The target is the anti-sigma factor antagonist from an Acidobacteriota bacterium.

Target sequence: MGLQISIRESADVTILDLQGKATIGVDGDLLSVQLKKLVAKGVRKLLLNLEDVTQLDSSGISAVVGTYVSLSRQGGSLKLLCPGGRVHDVLRVIRLADFIPTFENETQALASFRPQGYAAKP

Starting nanobody, numbered sequentially along the chain: QVQLVESGGGLVQAGDSLRLSCAASGLTISNAPMGWFRQAPGREREFVASIVGNRPTTYGTDSVKGRFAISRDNAKNTMYLQMNSLKPEDTAVYYCAAIARDSSGNWFLYWGQGTQVTVSS

In silico complex, binder last:
Amino acid sequence: MGLQISIRESADVTILDLQGKATIGVDGDLLSVQLKKLVAKGVRKLLLNLEDVTQLDSSGISAVVGTYVSLSRQGGSLKLLCPGGRVHDVLRVIRLADFIPTFENETQALASFRPQGYAAKP
Amino acid sequence: QVQLVESGGGLVQAGDSLRLSCAASGLTISNAPMGWFRQAPGREREFVASIVGNRPTTYGTDSVKGRFAISRDNAKNTMYLQMNSLKPEDTAVYYCAAIARDSSGNWFLYWGQGTQVTVSS
């Protein structure tokens, strides 16, 4: 199997660690199924760790975007952890990193899930 | 094919108002997650406001909340950003974005071309 998925939790944030290729076929289907399962179980704060992803194609991107839509409609949040490298460059070229909050550092990503008040401070 | 076209930008004075429009074709905006973003020279694109289904409108920062209002007109398939009490720091290219399915059922993120807003003192 070209994609490995591990699940962690930090407070009320679910962290999904991906390793390998999130591409069309069995691996893209596996990612899509796992993401839908987490949302169905009531996960609402999801951090998707792309650090060890070597390839992300349109199928993998569609799974990520679809999960963003599902969580947003239910009052939740999907955020990305991508410290750099080829996958980060792809996310910037297609401008996905501009729309879905993307972080280089796990501590920053986790902190971003804290509620922002009426007058959120910079 | 999905297209988003921004309009309504321009050069204005501090304290003025502008209304930006994002006309959509190839998707029905009533169910699409949509948002406004802006990018000032030399800075990263930042979130301004979003509208998703029937959920409350989300705004990016204090300085925007209370001055800007996002809305949509489903009959015209158009999203709006009303910008009041404009300040020089609001100077940026403003982009609309939408998430929609293509004909194959895959989710895509679509961006408009941007419209320039310049606020002089």
């Amino acid at each position: 199997m070209g994609l490995q998925i591990s699940i962690r939790e930090s407070a009320d944030v679910t962290i999904l660690d991906l390793q390998g290729k999130a591409t069309i076929g069995v691996d893209g289907d596996l990612l899509s199924v796992q993401l839908k399962k987490l949302v169905a179980k009531g996960v609402r704060k999801l951090l998707l760790n792309l650090e060890d992803v070597t390839q992300l194609d349109s199928s993998g991107i569609s799974a990520v975007v679809g999960t963003y839509v599902s969580l947003s409609r239910q009052g939740g949040s999907l955020k990305l952890l991508c410290p750099g490298g080829r996958v980060h460059d792809v996310l910037r070229v297609i401008r996905l990193a501009d729309f879905i909050p993307t972080f280089e550092n796990e501590t920053q990503a986790l902190a971003s899930f804290r509620p922002q008040g009426y007058a959120a401070k910079p | 094919q999905v297209q988003l076209v921004e309009s309504g930008g321009g050069l204005v004075q501090a304290g003025d108002s502008l209304r930006l429009s994002c006309a959509a074709s190839g998707l029905t905006i009533s169910n699409a997650p949509m948002g406004w973003f802006r990018q000032a020279p030399g800075r990263e694109r930042e979130f301004v406001a979003s509208i998703v289904g029937n959920r409350p409108t989300t705004y990016g920062t204090d300085s925007v909340k209370g001055r800007f209002a996002i809305s949509r007109d489903n009959a015209k398939n158009t999203m709006y950003l009303q910008m009041n009490s404009l300040k020089p720091e609001d100077t940026a290219v403003y982009y609309c974005a939408a998430i929609a399915r293509d004909s194959s059922g895959n989710w895509f993120l679509y961006w408009g071309q941007g419209t320039q807003v310049t606020v002089s003192s």

All structures and outcomes here are computed rather than measured.

Trial 1 makes p.Asn31Asp in CDR1, and predicted affinity for the target rises. Both residues form a backbone hydrogen bond with target Arg73, so the gain may come from placing a negative charge near that arginine. This variant becomes the parent, the design on which further substitutions are made.

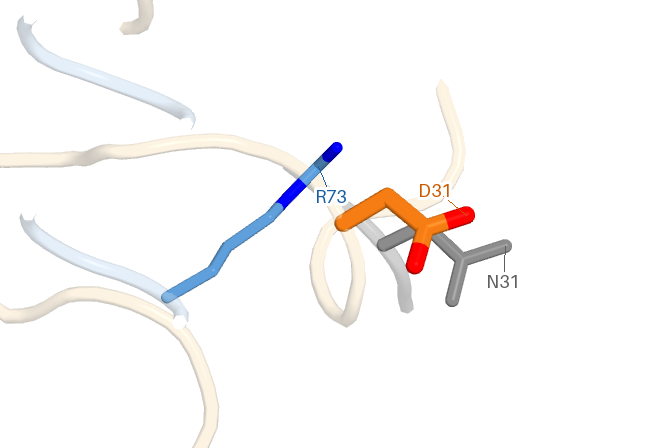
The p.Asn31Asp site, with the old side chain in gray, the new one in orange and target Arg73 in blue. Each close-up shows one of several predicted models, with close polar atoms joined by dashes; the description keeps to bonds found in a majority of the models.

Where p.Gly35Trp, p.Ser50Ile and p.Arg55Leu are made in trial 2, predicted affinity drops sharply. The variant has no reliable placement on the target. In the parent, Gly35 grazes target Phe99, Ser50 makes no lasting contact, and Arg55 lies against target Ser72 and Gly75, hydrogen bonding to the Ser72 backbone. Leucine's side chain cannot supply that bond, though the added bulk elsewhere could also be responsible.

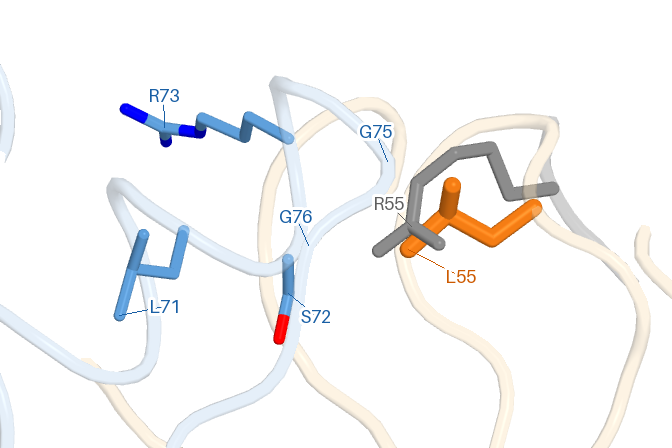
The p.Arg55Leu site overlaid on the parent's pose, with target Ser72, Arg73 and Gly75.

In trial 3, p.Asp31Glu with p.Val52Ser appears detrimental to predicted binding. Glu31 keeps the backbone bond to target Arg73. In CDR2, however, Ser52 gives up valine's packing against target Ser72 and Arg73, and binder Arg55 loses touch with target Gly75. The lost nonpolar surface is the likelier cause.

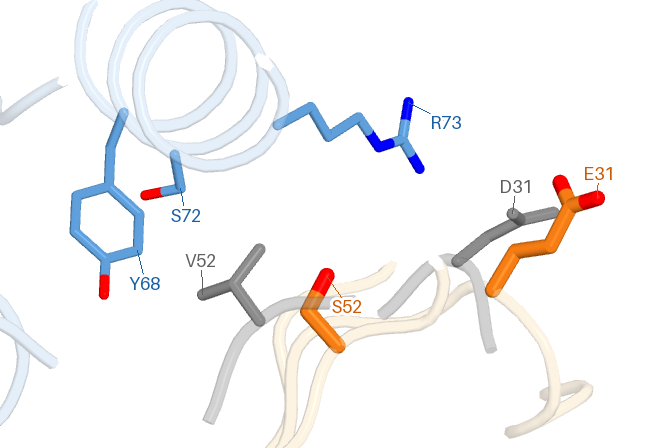
The p.Val52Ser and p.Asp31Glu sites, with target Tyr68, Ser72 and Arg73.

One would expect the trial 4 variant, with p.Val52Leu, p.Arg55Trp and p.Ala97Val, to bind far more weakly than the parent. Its position on the target is uncertain. Larger side chains may crowd both the CDR2 contact at target Ser72 and the spot where binder Ala97 meets target Phe99.

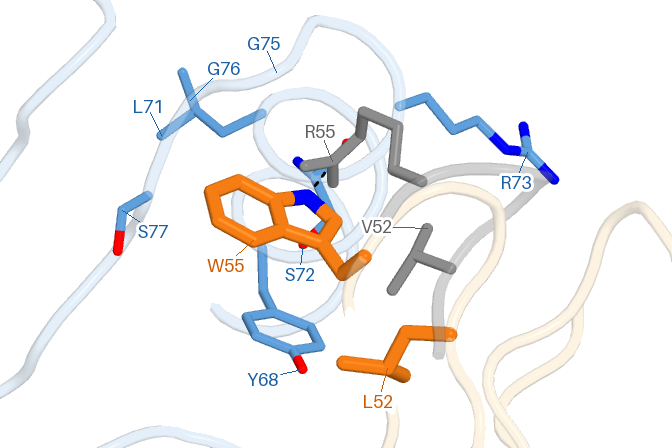
The p.Arg55Trp and p.Val52Leu sites, with target Ser72, Arg73 and Gly75.

For the p.Val52Lys and p.Ala97Val variant of trial 5, predicted affinity falls steeply. Again no dependable binding mode emerges. Lysine would put a positive charge near target Arg73, but the valine at binder position 97, shared with trial 4, is also a suspect.

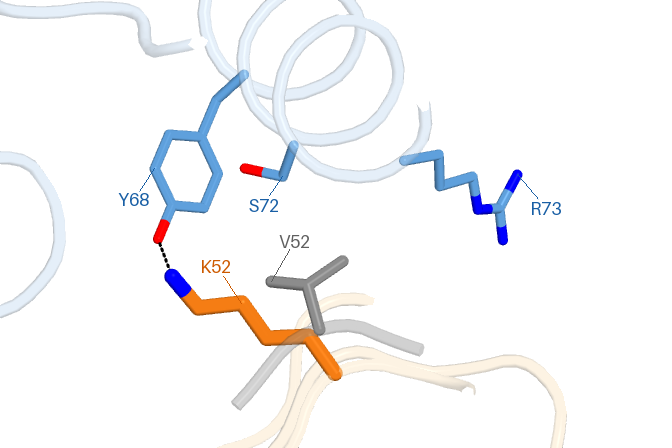
The p.Val52Lys site, with target Tyr68, Ser72 and Arg73.

With p.Ser50Asn, p.Arg55Ile and p.Leu109Phe in trial 6, modelled affinity slips. Isoleucine removes the side chain that bonds to the target Ser72 backbone, while a rigid ring replaces the CDR3 leucine resting on target Phe99. The pose is too uncertain to show which matters.

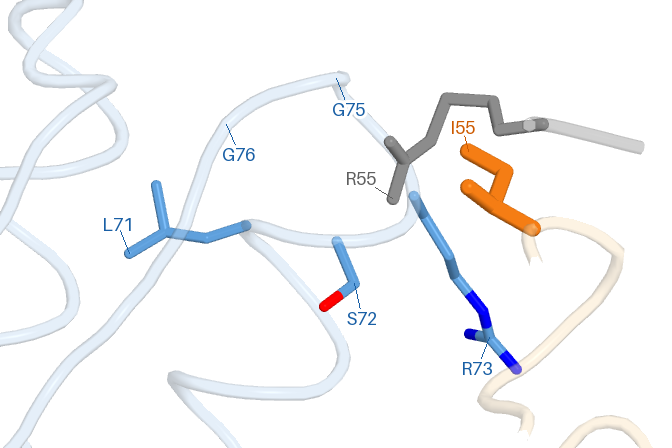
The p.Arg55Ile site, with target Ser72, Arg73 and Gly75.

Trial 7 combines p.Gly35Glu, p.Arg55Asp and p.Trp107Arg, which together appear severely detrimental to predicted binding. The model finds no convincing fit. The parent's Trp107 covers target Val65, Gly66 and Val69 and makes a backbone hydrogen bond with target Ser62. Arginine seems ill suited to that nonpolar helix face, as does glutamate beside target Phe99.

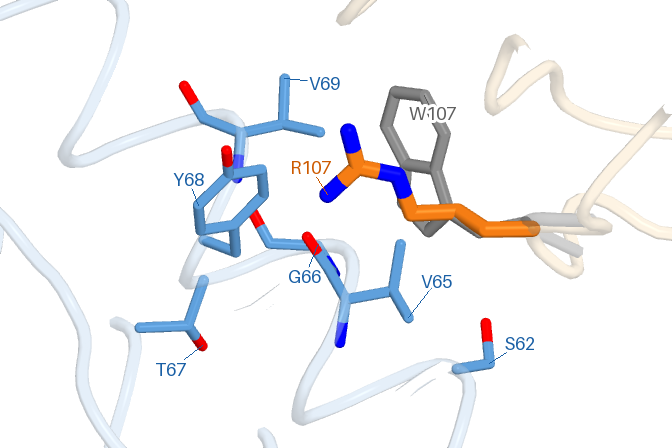
The p.Trp107Arg site overlaid on the parent's pose, with target Ser62, Val65, Gly66 and Val69.

The trial 8 variant, carrying p.Ser50Thr, p.Ile99Lys and p.Leu109Phe, is expected to bind much more weakly. It too lacks a trustworthy pose. Binder Ile99 sits among target Val65, Tyr68 and Phe99, where burying a lysine would probably be costly, although its effect is not isolated.

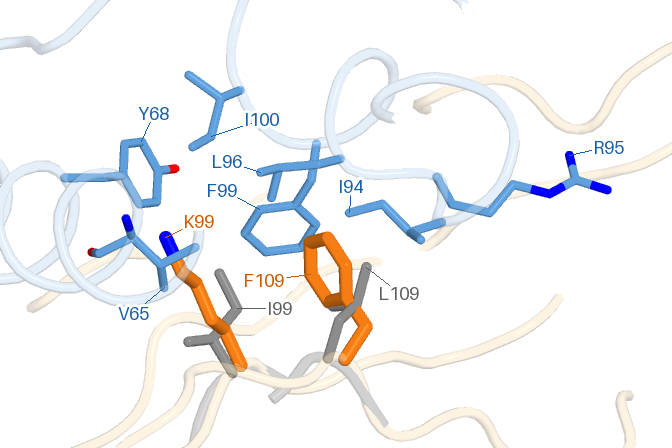
The p.Ile99Lys and p.Leu109Phe sites overlaid on the parent's pose, with target Val65, Tyr68, Leu96 and Phe99.

For p.Ser50Ala, p.Ala97Gly and p.Asn106Tyr in trial 9, predicted affinity stays about level. Tyr106 spreads over target Ser58, Ser59 and Ser62, where asparagine only brushed Ser62. Meanwhile, binder Gly97 scarcely reaches target Phe99, Ala50 makes no regular contact, and Arg45 stops packing against target Arg95. Gains and losses may cancel, and the parent is retained.

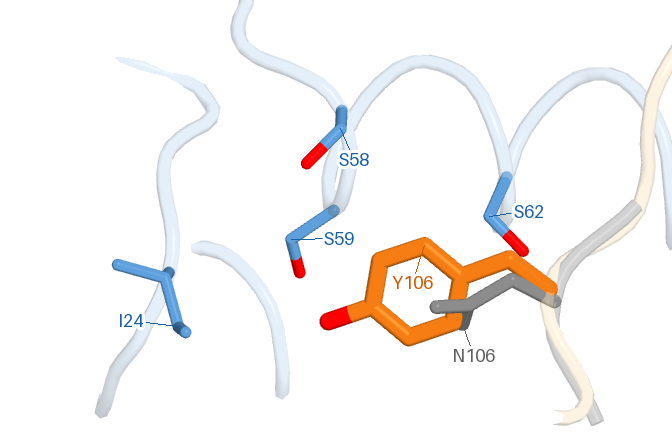
The p.Asn106Tyr site, with target Ser58, Ser59 and Ser62.

Where p.Gly35Ser, p.Arg55Lys and p.Leu109Trp are made in trial 10, computed affinity plunges. The binder's placement is unresolved. Lysine keeps the charge at position 55 but has less reach than arginine, and the other substitutions both add volume beside target Phe99, where room may be limited.

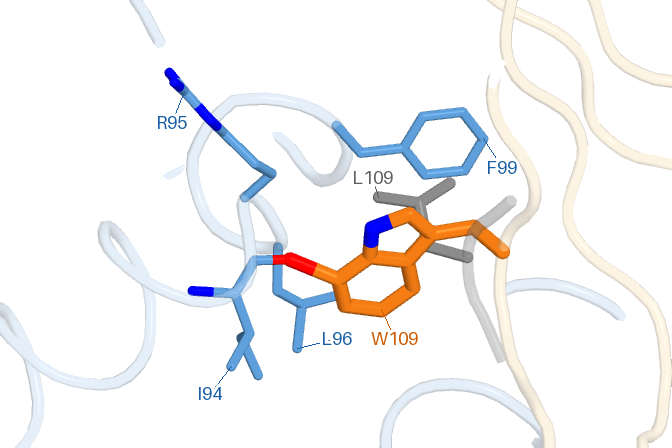
The p.Leu109Trp site, with target Ile94, Arg95, Leu96 and Phe99.

In trial 11, p.Thr57Arg with p.Ile99Leu appears beneficial to predicted binding. Whereas CDR2 Thr57 had no stable contact, Arg57 hydrogen bonds to the backbone of target Ala97 and Asp98 and rests on target Pro101. Binder Leu99 keeps isoleucine's contact with target Phe99 but trades Val65 and Tyr68 for Ile94.

The pose also shifts. Binder Asp31 gains a salt bridge and Ser30 a backbone hydrogen bond, both with target Arg73, and Val52 reaches target Tyr68. These gains seem to outweigh binder Trp107 losing its bond to target Ser62 and its contact with Gly66, and Arg45 leaving target Arg95. Both substitutions pass into the new parent.

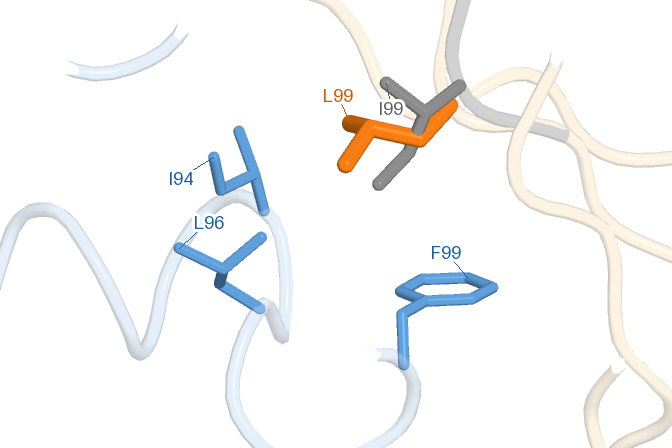
The p.Ile99Leu site, with the old binder overlaid on the new pose, beside target Ile94, Leu96 and Phe99.

One would expect the p.Pro33Gly variant of trial 12 to bind more weakly than this parent. The CDR1 proline packs against target Val65 and Phe99, whereas glycine only skims Val69 and Phe99. Binder Val52, Ala97 and Leu99 pick up contacts, but in this background they apparently do not make up for the missing ring.

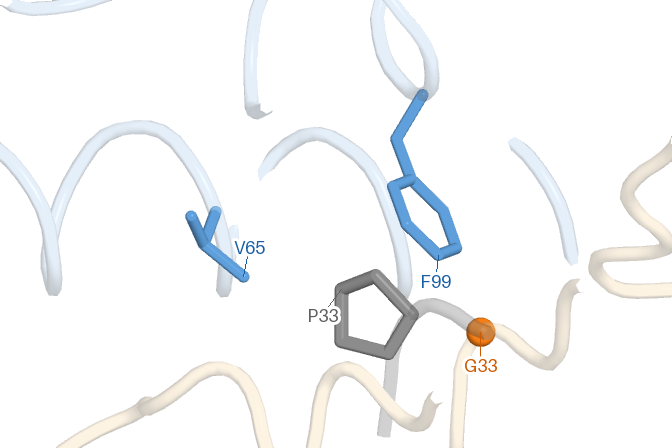
The p.Pro33Gly site, with target Val65 and Phe99.

For p.Arg55Tyr in trial 13, predicted affinity falls. The parent's Arg55 touches target Ser72 and now bonds to the Gly76 backbone. Tyrosine lies along target Ser72, Arg73 and Gly75 and bonds to the Arg73 backbone instead. The pose moves, and although binder Arg57 takes over the Gly76 bond, Asp31 loses its salt bridge to target Arg73. Broader local packing thus seems to come at the expense of a neighboring interaction.

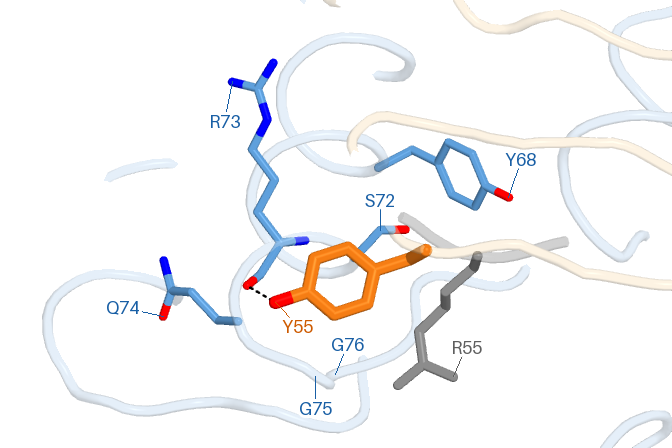
The p.Arg55Tyr site, with target Ser72, Arg73, Gly75 and Gly76.

Where p.Leu109Met is made in trial 14, modelled affinity slips. Methionine keeps leucine's contacts with target Arg95 and Phe99 but not Ile94. Binder Trp107 gains packing on target Gly66 and Val69, while Ser30 loses its bond to target Arg73. Branched leucine may fit this particular parent better.

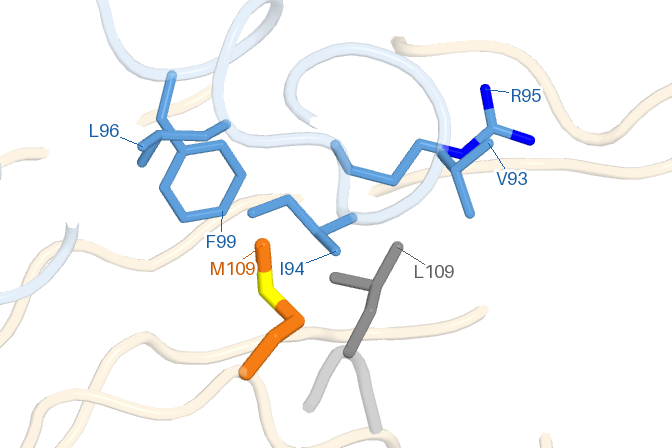
The p.Leu109Met site, with target Ile94, Arg95 and Phe99.

In trial 15, p.Ser50Asn appears strongly detrimental to predicted binding. In the current parent, Ser50 hydrogen bonds to the target Asp98 backbone and sits against target Phe99. Asparagine bonds to target Tyr68 instead, the binder shifts, and target Arg73 loses both the Ser30 bond and the Asp31 salt bridge. Together with the earlier variants, this suggests room for only a small residue.

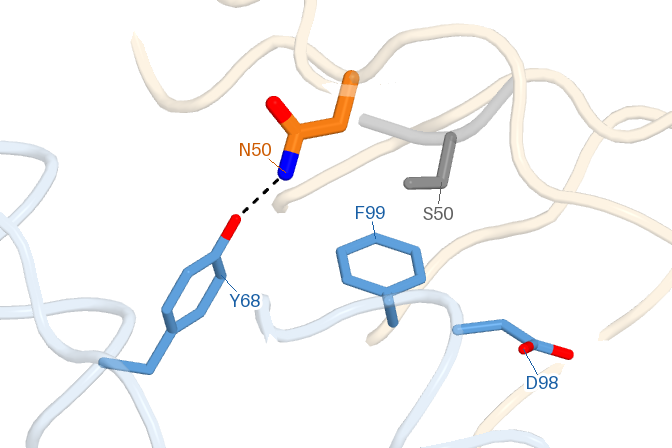
The p.Ser50Asn site, with target Tyr68, Asp98 and Phe99.

The trial 16 variant joins p.Pro33Gly and p.Leu109Met and is expected to bind more tightly than the parent. Each was unfavorable alone, and the same local contacts are lost here. Now, however, framework Glu44 gains salt bridges with target Arg92 and Arg95, which neither single variant gained, and binder Val52 reaches target Val69. The pair may let the binder settle in a way that neither permits alone. It becomes the parent.

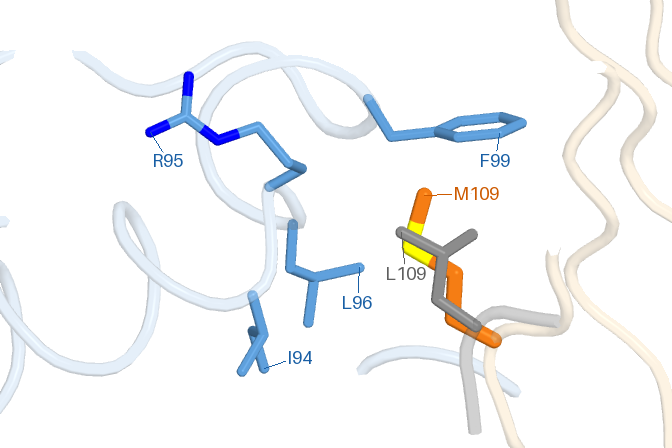
The p.Leu109Met site, with the old binder overlaid on the new pose, beside target Ile94, Arg95 and Phe99.

For p.Thr58Ile, p.Asn106Glu and p.Phe108His in trial 17, predicted affinity rises. Glu106 makes fuller contact with target Ser62 than asparagine did, although binder Met109 loses target Arg95. Binder positions 58 and 108 have no consistent contact before or after, so the contacts explain little of the gain. All three are carried forward.

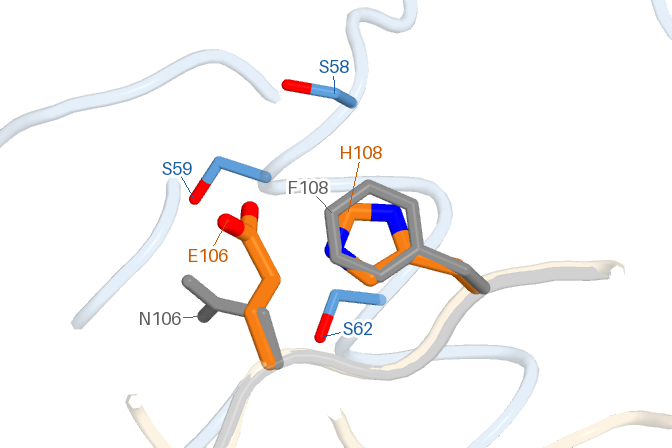
The p.Asn106Glu and p.Phe108His sites, with target Ser58, Ser59 and Ser62.

Where p.Ile29Val, p.Pro56Val and p.Ala97Ser are made in trial 18, computed affinity climbs. Binder positions 29 and 56 stay out of steady contact, and Ser97, like alanine, only grazes target Phe99. The effect is probably indirect: binder Met109 now packs against target Arg95 and Leu96, while Val52 leaves target Tyr68. All three are kept.

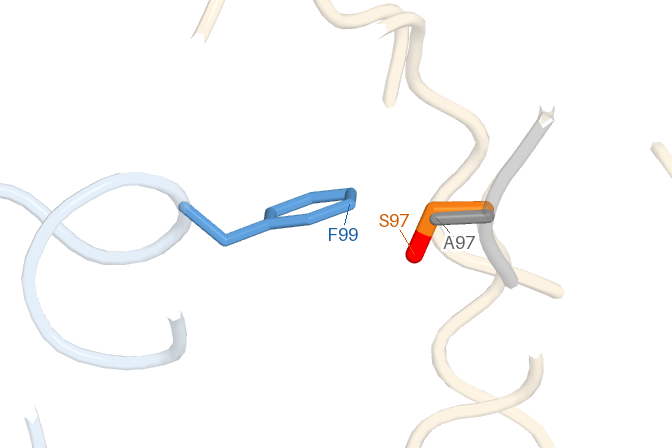
The p.Ala97Ser site, with target Phe99.

The trial 18 variant is the best design overall, with a confidently modelled interface and far stronger predicted binding than the starting nanobody.

Final sequence: QVQLVESGGGLVQAGDSLRLSCAASGLTVSDAGMGWFRQAPGREREFVASIVGNRVRIYGTDSVKGRFAISRDNAKNTMYLQMNSLKPEDTAVYYCSALARDSSGEWHMYWGQGTQVTVSS

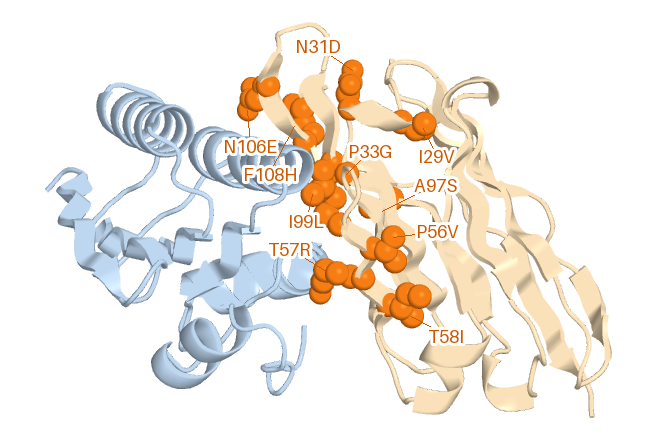
The final complex, with the target in pale blue, the binder in pale orange and side chains that differ from the start as orange spheres.

The predictions favor a binder that covers the target's nonpolar patch at Val65, Tyr68, Val69, Leu96 and Phe99. Binder Leu99, Trp107 and Met109 provide much of that cover, supported by Val52 and the framework aromatics Phe37, Phe47 and Trp111. Around the patch, the favored design has acidic Asp31 and Glu44 facing target Arg73 and Arg95. Its long Arg55 and Arg57 side chains supply hydrogen bonds, the former to the target Gly76 backbone and Ser77, the latter to the target Phe99 backbone.

The predictions also favor small residues at binder positions 35, 50 and 97. They weigh against replacing Arg55 or Val52, putting charge at binder positions 99 or 107, and placing an aromatic ring at 109, though most of this evidence comes from combined substitutions. Finally, they favor Gly33 and Met109 only as a pair, so a substitution is best judged together with the rest of the interface.